# Swapping side chains on a nanobody against IntS

The target is the prophage integrase IntS from Enterobacterales, possibly just one domain of it.

Target sequence: MALSDVKVRSAKPEAKAYKLTDGEGMVLLVHPNGSKYWRLRYRFGGKEKMLALGKYPEVSLADARARRDEARKLLANGVDPSENKKAVKVEQEQEAITLK

Starting nanobody, numbered sequentially like the target: QVQLVESGGGLVQPGGSLRLSCAASGFSFIFAAMGWYRQAPGKQRELVARFIYPSSTSYADSVKGRFTISGDNAKNTVYLQMNSLKPEDTAVYYCNARLVGDDDDDEVYDYWGQGTQVTVSS

Structure prediction before any mutation:
Amino acid sequence: MALSDVKVRSAKPEAKAYKLTDGEGMVLLVHPNGSKYWRLRYRFGGKEKMLALGKYPEVSLADARARRDEARKLLANGVDPSENKKAVKVEQEQEAITLK
Amino acid sequence: QVQLVESGGGLVQPGGSLRLSCAASGFSFIFAAMGWYRQAPGKQRELVARFIYPSSTSYADSVKGRFTISGDNAKNTVYLQMNSLKPEDTAVYYCNARLVGDDDDDEVYDYWGQGTQVTVSS
């Protein structure tokens, strides 16, 4: 069932992190500390992956959906949408190892 | 590697205009929260404007109606158009990118440019 602005705003933290489904692979992750993150679940190269679309309320439901759609366009063209973010994380780890 | 390069700062008279640019590399800004901050001598760094792709914007009260933030997806660049500049706008202006980690990484990462000086003086 798709989310509404009311459901997103009123979602309360619980003892464990949980997810609320919006559609087309997008969920709202509600963290025990009260943080709310937009995530896109997808598959690429036979692997399941989860792209961060932003943090609520900085990124609204409408903007998160637009970002989901952009990521799904990249997937349709054979591009892994997390490539830049993943490359940034991998490069930071590799650079840290190299400097040690 | 994430890199943010600001440009467009300078010296301008009161009432003048400047346009700042922040070219981003190493990530796509369409998945980040992009922002401009400023810091005047002896003051705390403050948020000036934020851009959330595709079109959401917000502004500090002190700059509303005078400053406009925008993004160019093709160039992975955000802009800050500053009109009706005042001496109190004098500061170093910093570009910021806020990224949330992928997969099971719940961390928020902040990246900063080196800053560009804006001076508003007679």

All the structures and binding effects described here were computed, and none was measured.

## Thr28, Tyr54 and Trp105

The first variant put threonine in place of Ser28 (CDR1), tyrosine in place of Pro54 (CDR2) and tryptophan in place of Asp105 (CDR3). Ser28 had grazed the target's Asn84, Pro54 had rested on its Asp63 and Ala66, and Asp105 had bonded to its Arg39 and Lys89.

Predicted affinity decreased sharply, and no reliable pose emerged. Crowding by the rings or the lost charge could have been responsible.

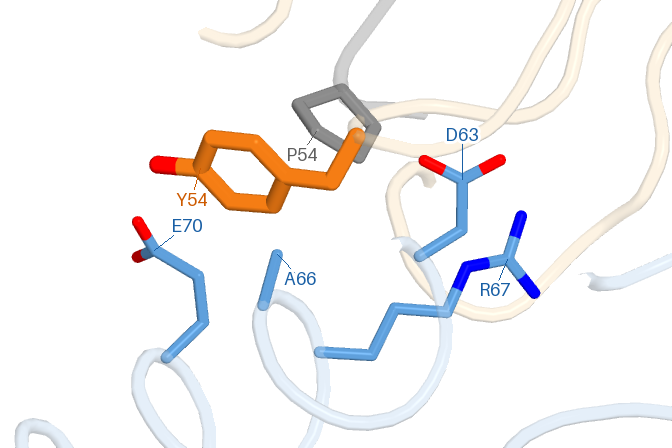
Tyrosine in place of Pro54, overlaid on the earlier pose near Asp63, Ala66, Arg67 and Glu70, with the old side chain gray, the new one orange and target residues blue. Dashes in these pictures mark polar contacts in a single prediction; a bond that most other predictions lack is treated as absent in the text.

## Gln102

Glutamine went in place of Asp102, a CDR3 residue that lay against the target's Leu51 and Lys85 and hydrogen-bonded to its Ala52 backbone.

This variant came out far behind in the prediction, with no convincing placement. A short, negative side chain probably suited this spot beside a lysine better than a longer, neutral one.

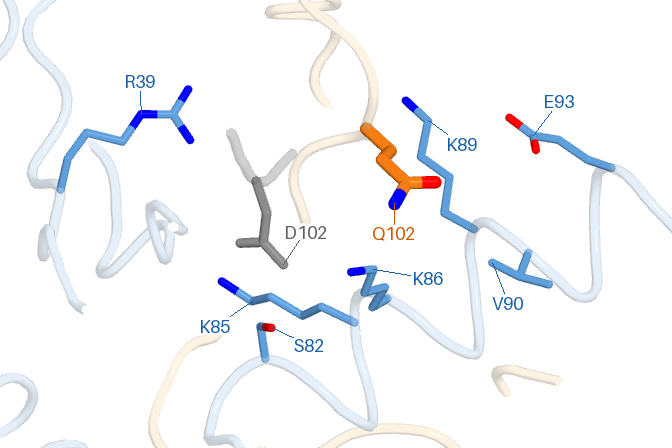
Glutamine in place of Asp102, overlaid on the earlier pose near the target's Arg39, Lys85 and Lys89.

## Asp32, Asn53 and Asn98

Next came aspartate in place of Ala32 (CDR1), asparagine in place of Tyr53 (CDR2) and asparagine in place of Arg98 (CDR3). The backbones of Ala32 and Tyr53 had bonded to the target's Arg67. Tyr53 had also engaged the target's Glu70, and Arg98 had salt-bridged to its Glu58.

The result was expected to be a much weaker binder and could not be placed confidently. No swap could be blamed individually.

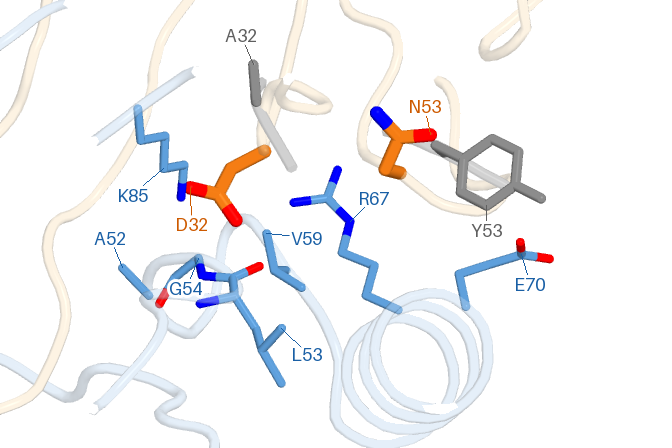
Asparagine in place of Tyr53 and aspartate in place of Ala32, overlaid on the earlier pose near the target's Arg67 and Glu70.

## Thr108

Threonine in place of Val108 altered a CDR3 residue that only brushed the target's Tyr37 and Lys55.

By the score, it was far inferior. Thr108 made no lasting contact, and the binder's Gly101 and Asp103 lost backbone bonds to the target's Arg39 and Met50. Valine may have supported the loop's shape, since its own contacts hardly explained the drop.

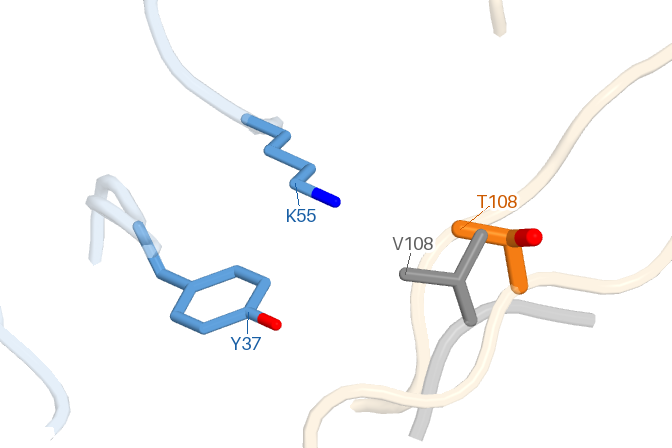
Threonine in place of Val108, with the target's Tyr37 and Lys55.

## Phe53

Phenylalanine in place of Tyr53 removed the hydroxyl from a residue that both leaned on and hydrogen-bonded to the target's Glu70.

Predicted affinity was essentially unchanged, and the starting design remained the current lead. The ring still met Glu70 and the backbone still held the target's Arg67, so the lost hydrogen bond apparently mattered little.

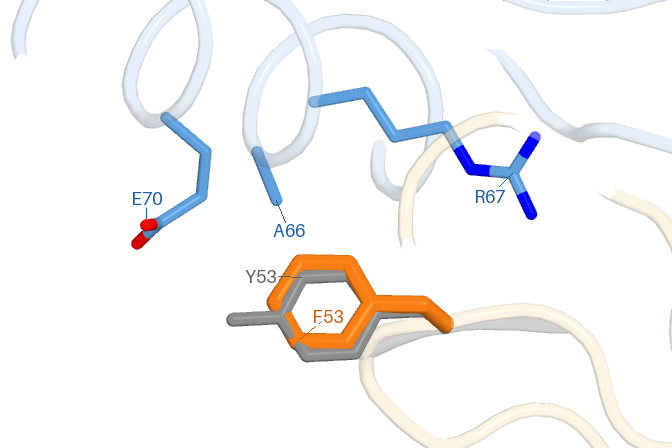
Phenylalanine in place of Tyr53, with the target's Ala66, Arg67 and Glu70.

## Tyr52, Asn53 and Glu105

This variant had tyrosine in place of Ile52 (CDR2), asparagine in place of Tyr53 and glutamate in place of Asp105. Ile52 had nestled against the target's Glu58, Val59 and Asp63, Tyr53 against its Glu70, and Asp105 beside its Lys89.

It fell far behind in the prediction and lacked a dependable pose. Keeping the charge at 105 was not enough to offset the combined changes in shape.

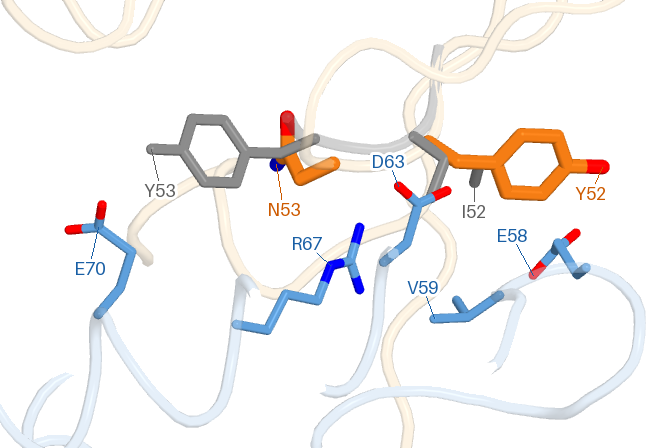
Tyrosine in place of Ile52 and asparagine in place of Tyr53, overlaid on the earlier pose near the target's Glu58, Val59, Asp63 and Glu70.

## Asn109

Asparagine went in place of Tyr109, a CDR3 residue just within reach of the target's Lys89.

Predicted affinity decreased. Asn109 had no steady partner, and although the loop gained bonds to the target's Arg39 and Tyr37, the binder's Asp103 let go of the target's Met50. The ring may have helped position CDR3.

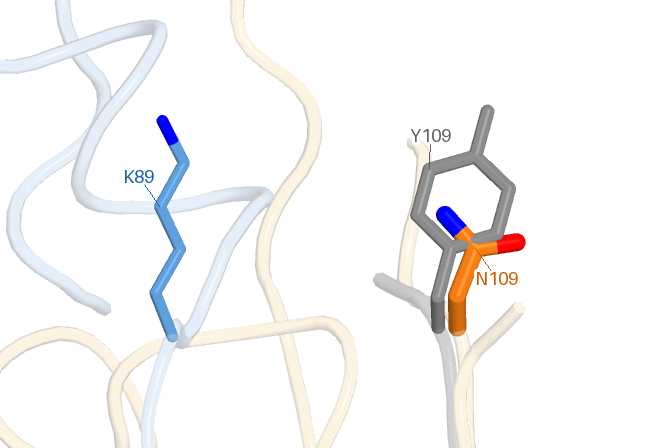
Asparagine in place of Tyr109, with the target's Lys89.

## Ala105

Alanine in place of Asp105 trimmed a residue with a salt bridge to the target's Lys89 and a backbone bond to its Arg39.

The variant was inferior by the score. Both contacts vanished, as did the bonds from the binder's Asp103 to the target's Met50. The aspartate likely helped tether the loop.

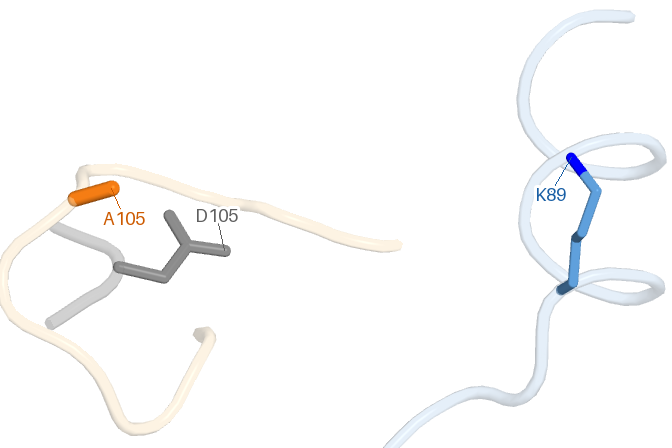
Alanine in place of Asp105, with the target's Lys89.

## Asp31, Ile50 and Phe109

Here the swaps were aspartate in place of Phe31 (CDR1), isoleucine in place of Arg50 (CDR2) and phenylalanine in place of Tyr109. Phe31 had sat among the target's Leu51, Leu53, Arg67, Ala71 and Leu74. Arg50 had paired with the target's Glu58, while Tyr109 skimmed its Lys89.

A much weaker binder was expected, and no trustworthy pose was found. Burying a charge in a greasy pocket was a plausible cause, as was breaking the salt bridge.

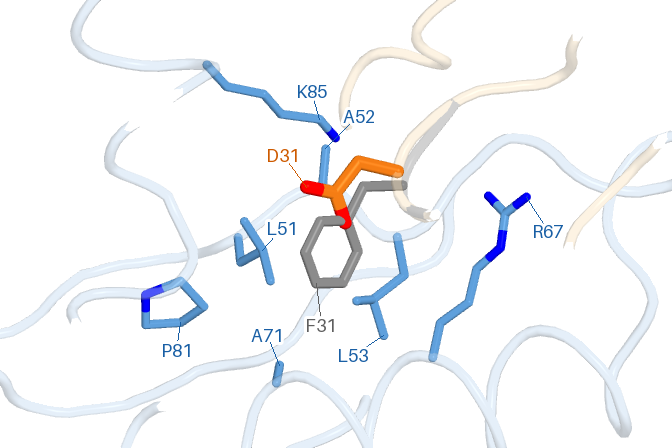
Aspartate in place of Phe31, overlaid on the earlier pose near the target's Leu51, Leu53, Arg67 and Ala71.

## Leu27

Leucine in place of Phe27 changed a CDR1 residue in faint contact with the target's Asn84.

It came out behind in the prediction. Leu27 grazed the target's Lys85 and Val88, while CDR3 lost bonds to the target's Arg39 and Met50, hinting at an indirect effect on the loops.

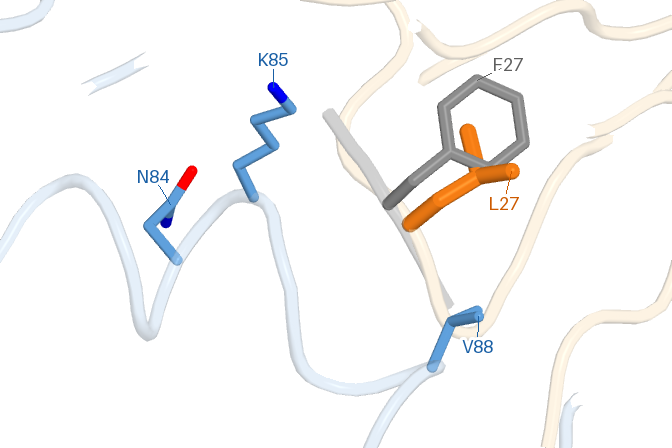
Leucine in place of Phe27, with the target's Asn84, Lys85 and Val88.

## Leu106

Leucine went in place of Asp106 in CDR3. The aspartate had touched the target's His31, bonded through its backbone to the target's Tyr37 and salt-bridged to its Arg39.

Predicted affinity increased, making this variant the current lead. Leu106 settled against the target's Leu29 and Tyr37. Covering these hydrophobic strand residues was apparently worth more than the salt bridge.

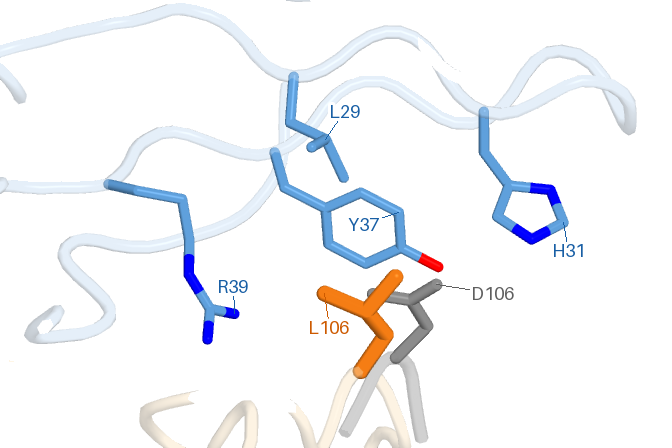
Leucine in place of Asp106, with the old binder overlaid on the new pose near the target's Leu29, His31, Tyr37 and Arg39.

## Thr28, Ile31 and Phe106

The current lead received threonine in place of Ser28, isoleucine in place of Phe31 and phenylalanine in place of Leu106. Ser28 had no steady partner, Phe31 filled the target's Leu51 and Leu53 pocket, and Leu106 covered its Leu29 and Tyr37.

The variant was far inferior by the score, and its pose was uncertain. Isoleucine may have filled the pocket poorly, though that swap was not tested alone.

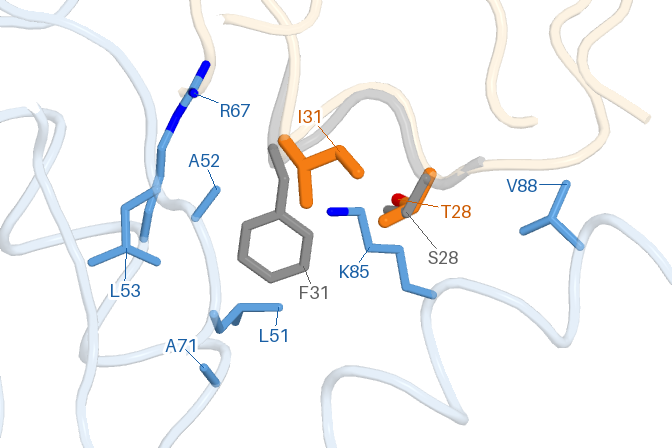
Isoleucine in place of Phe31 and threonine in place of Ser28, overlaid on the earlier pose near the target's Leu51, Leu53, Ala71 and Val88.

## Ile26, Asn33 and Asn58

This variant carried isoleucine in place of Gly26 and asparagine in place of Ala33, both in CDR1, plus asparagine in place of Ser58 in CDR2. Gly26 had barely reached the target's Val88, Ala33 had touched its Glu58, and Ser58 had no regular contact.

It came out ahead in the prediction and became the current lead. Ile26 lay against the target's helix at Val88 and Glu91, and Asn33 hydrogen-bonded to the target's Glu58 and Arg67, although the binder's Arg98 lost its salt bridge. Asn58 found no partner. The added packing and the new bonds could each have contributed.

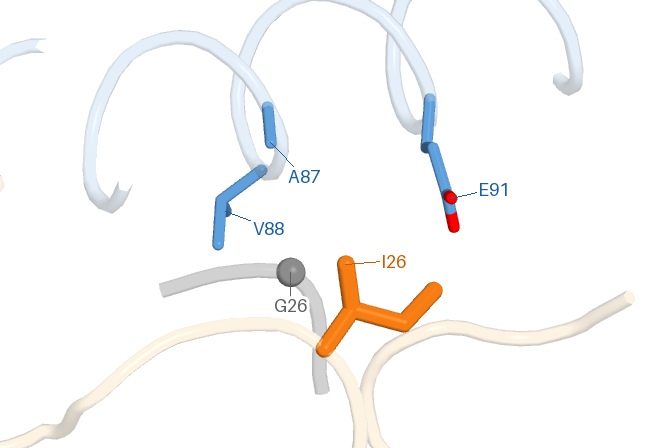
Isoleucine in place of Gly26, with the old binder overlaid on the new pose near the target's Ala87, Val88 and Glu91.

## Asp106

Aspartate in place of Leu106 restored the original residue where leucine had covered the target's Leu29 and Tyr37.

This was expected to be a weaker binder. Asp106 touched Tyr37 but missed Leu29 and formed no salt bridge, again suggesting that the patch preferred a hydrophobic partner.

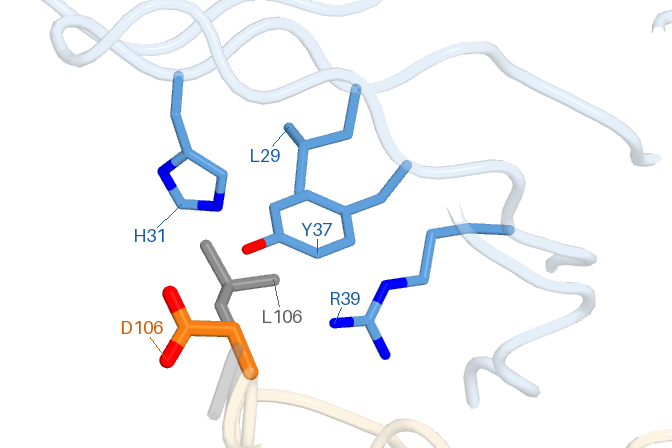
Aspartate in place of Leu106, with the target's Leu29, His31, Tyr37 and Arg39.

## Glu52, Asn53 and Phe106

Glutamate in place of Ile52 came with asparagine in place of Tyr53 and phenylalanine in place of Leu106. The old residues had met the target's Glu58 and Val59, its Arg67 and Glu70, and its Leu29 and Tyr37, respectively.

Predicted affinity decreased. Phe106 kept leucine's partners and added the target's Arg39, but Glu52 lost Val59 and Asn53 lost Glu70. The thinner CDR2 packing, with one acid now beside another, was a likely cause.

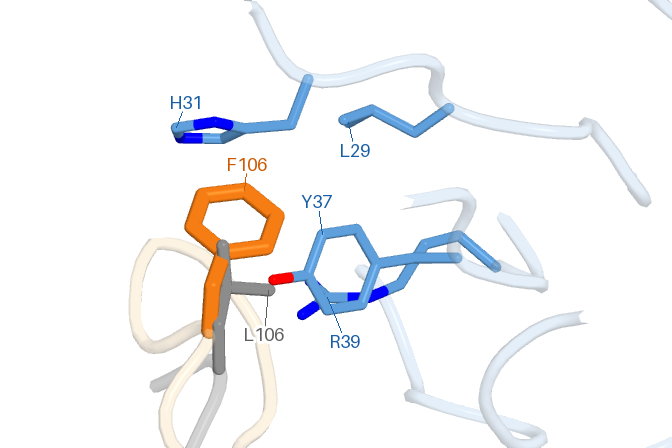
Phenylalanine in place of Leu106, with the target's Leu29, His31, Tyr37 and Arg39.

## Trp53, Val104 and His111

Tryptophan went in place of Tyr53, with valine in place of Asp104 and histidine in place of Tyr111 in CDR3. Tyr53 had engaged the target's Arg67 and Glu70, Asp104 had brushed its Arg39, and Tyr111 had rested on its Gln92.

The variant finished far behind in the prediction. Trp53 spread over the target's Ala66, Arg67 and Glu70, but Val104 and His111 had no steady contacts. The pose shifted, perhaps pushed by the larger ring or loosened at CDR3.

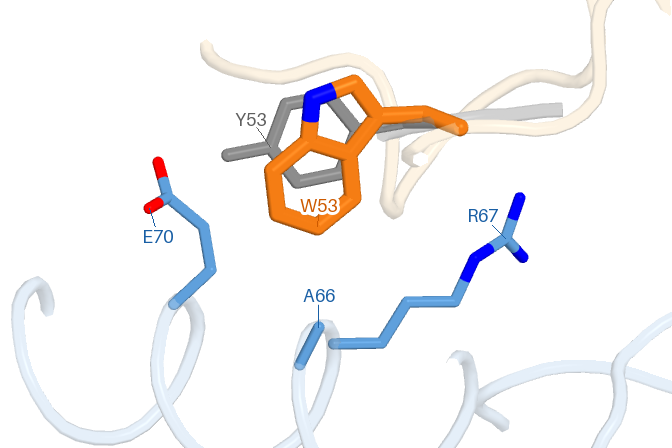
Tryptophan in place of Tyr53, with the target's Ala66, Arg67 and Glu70.

## Gly26, Ala33 and Ile99

Glycine in place of Ile26 and alanine in place of Asn33 accompanied isoleucine in place of Leu99 (CDR3). Ile26 had contacted the target's Val88 and Glu91, Asn33 its Glu58 and Arg67, and Leu99 its Lys85.

By the score this was much inferior, with no credible pose. Gly26 and Ala33 had been compatible with a pose earlier, which cast suspicion on Ile99 without isolating it.

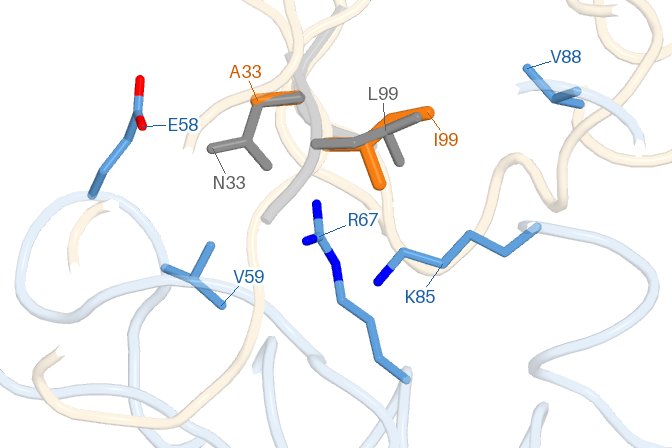
Alanine in place of Asn33 and isoleucine in place of Leu99, overlaid on the earlier pose near the target's Glu58, Arg67 and Lys85.

## Val26, Asp33 and Pro99

The same positions took valine in place of Ile26, aspartate in place of Asn33 and proline in place of Leu99, whose target partners included Val88, Glu58 and Lys85, respectively.

Predicted affinity decreased steeply, and the binder could not be placed reliably. Asp33 may have repelled the target's Glu58, or proline may have distorted CDR3.

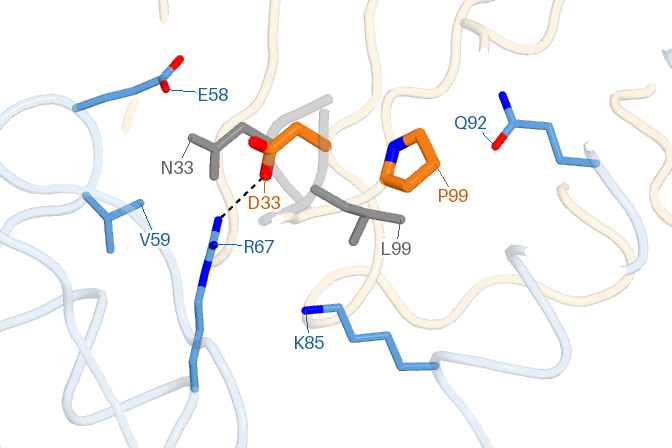
Aspartate in place of Asn33 and proline in place of Leu99, with the target's Glu58, Arg67 and Lys85.

## What IntS wants from a binder

The best design carried Ile26, Asn33, Asn58 and Leu106. It had a confident modelled interface and was expected to be a far stronger binder than the starting nanobody.

Final sequence: QVQLVESGGGLVQPGGSLRLSCAASIFSFIFANMGWYRQAPGKQRELVARFIYPSSTNYADSVKGRFTISGDNAKNTVYLQMNSLKPEDTAVYYCNARLVGDDDDLEVYDYWGQGTQVTVSS

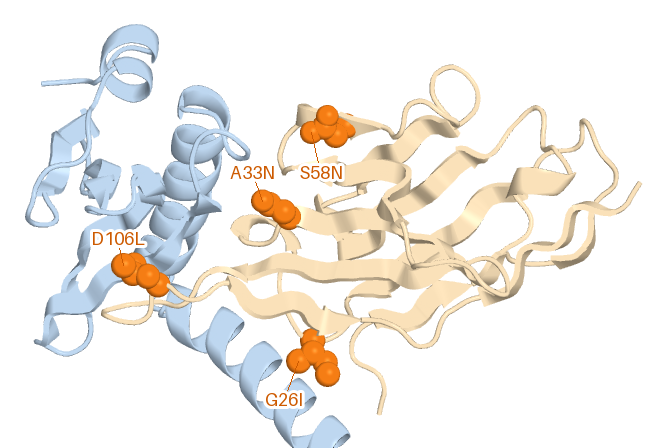
The final complex, with the target pale blue, the binder pale orange and side chains that differ from the start as orange spheres.

The predictions favor hydrophobic side chains at several sites: Phe31 in the target's Leu51 and Leu53 pocket, Leu106 on its Leu29 and Tyr37, Ile52 by its Val59, and tyrosine or phenylalanine at 53 against its Glu70. Ile26 on the target's Val88 and Asn33 between its Glu58 and Arg67 also belong here, though their benefit appeared only in combination.

The favored charges are Arg50 facing the target's Glu58, and Asp102 and Asp105 facing its Lys85 and Lys89. CDR3 should also keep its backbone bonds to the target's Arg39 and Met50.

The predictions argue against lengthening and neutralizing Asp102, trimming Asp105 or returning an acid to 106, and more tentatively against replacing Phe31 or Leu99. They also discourage treating Phe27, Val108 and Tyr109 as spare positions, because each hardly touched the target when it was swapped, yet each of those single swaps lowered predicted affinity.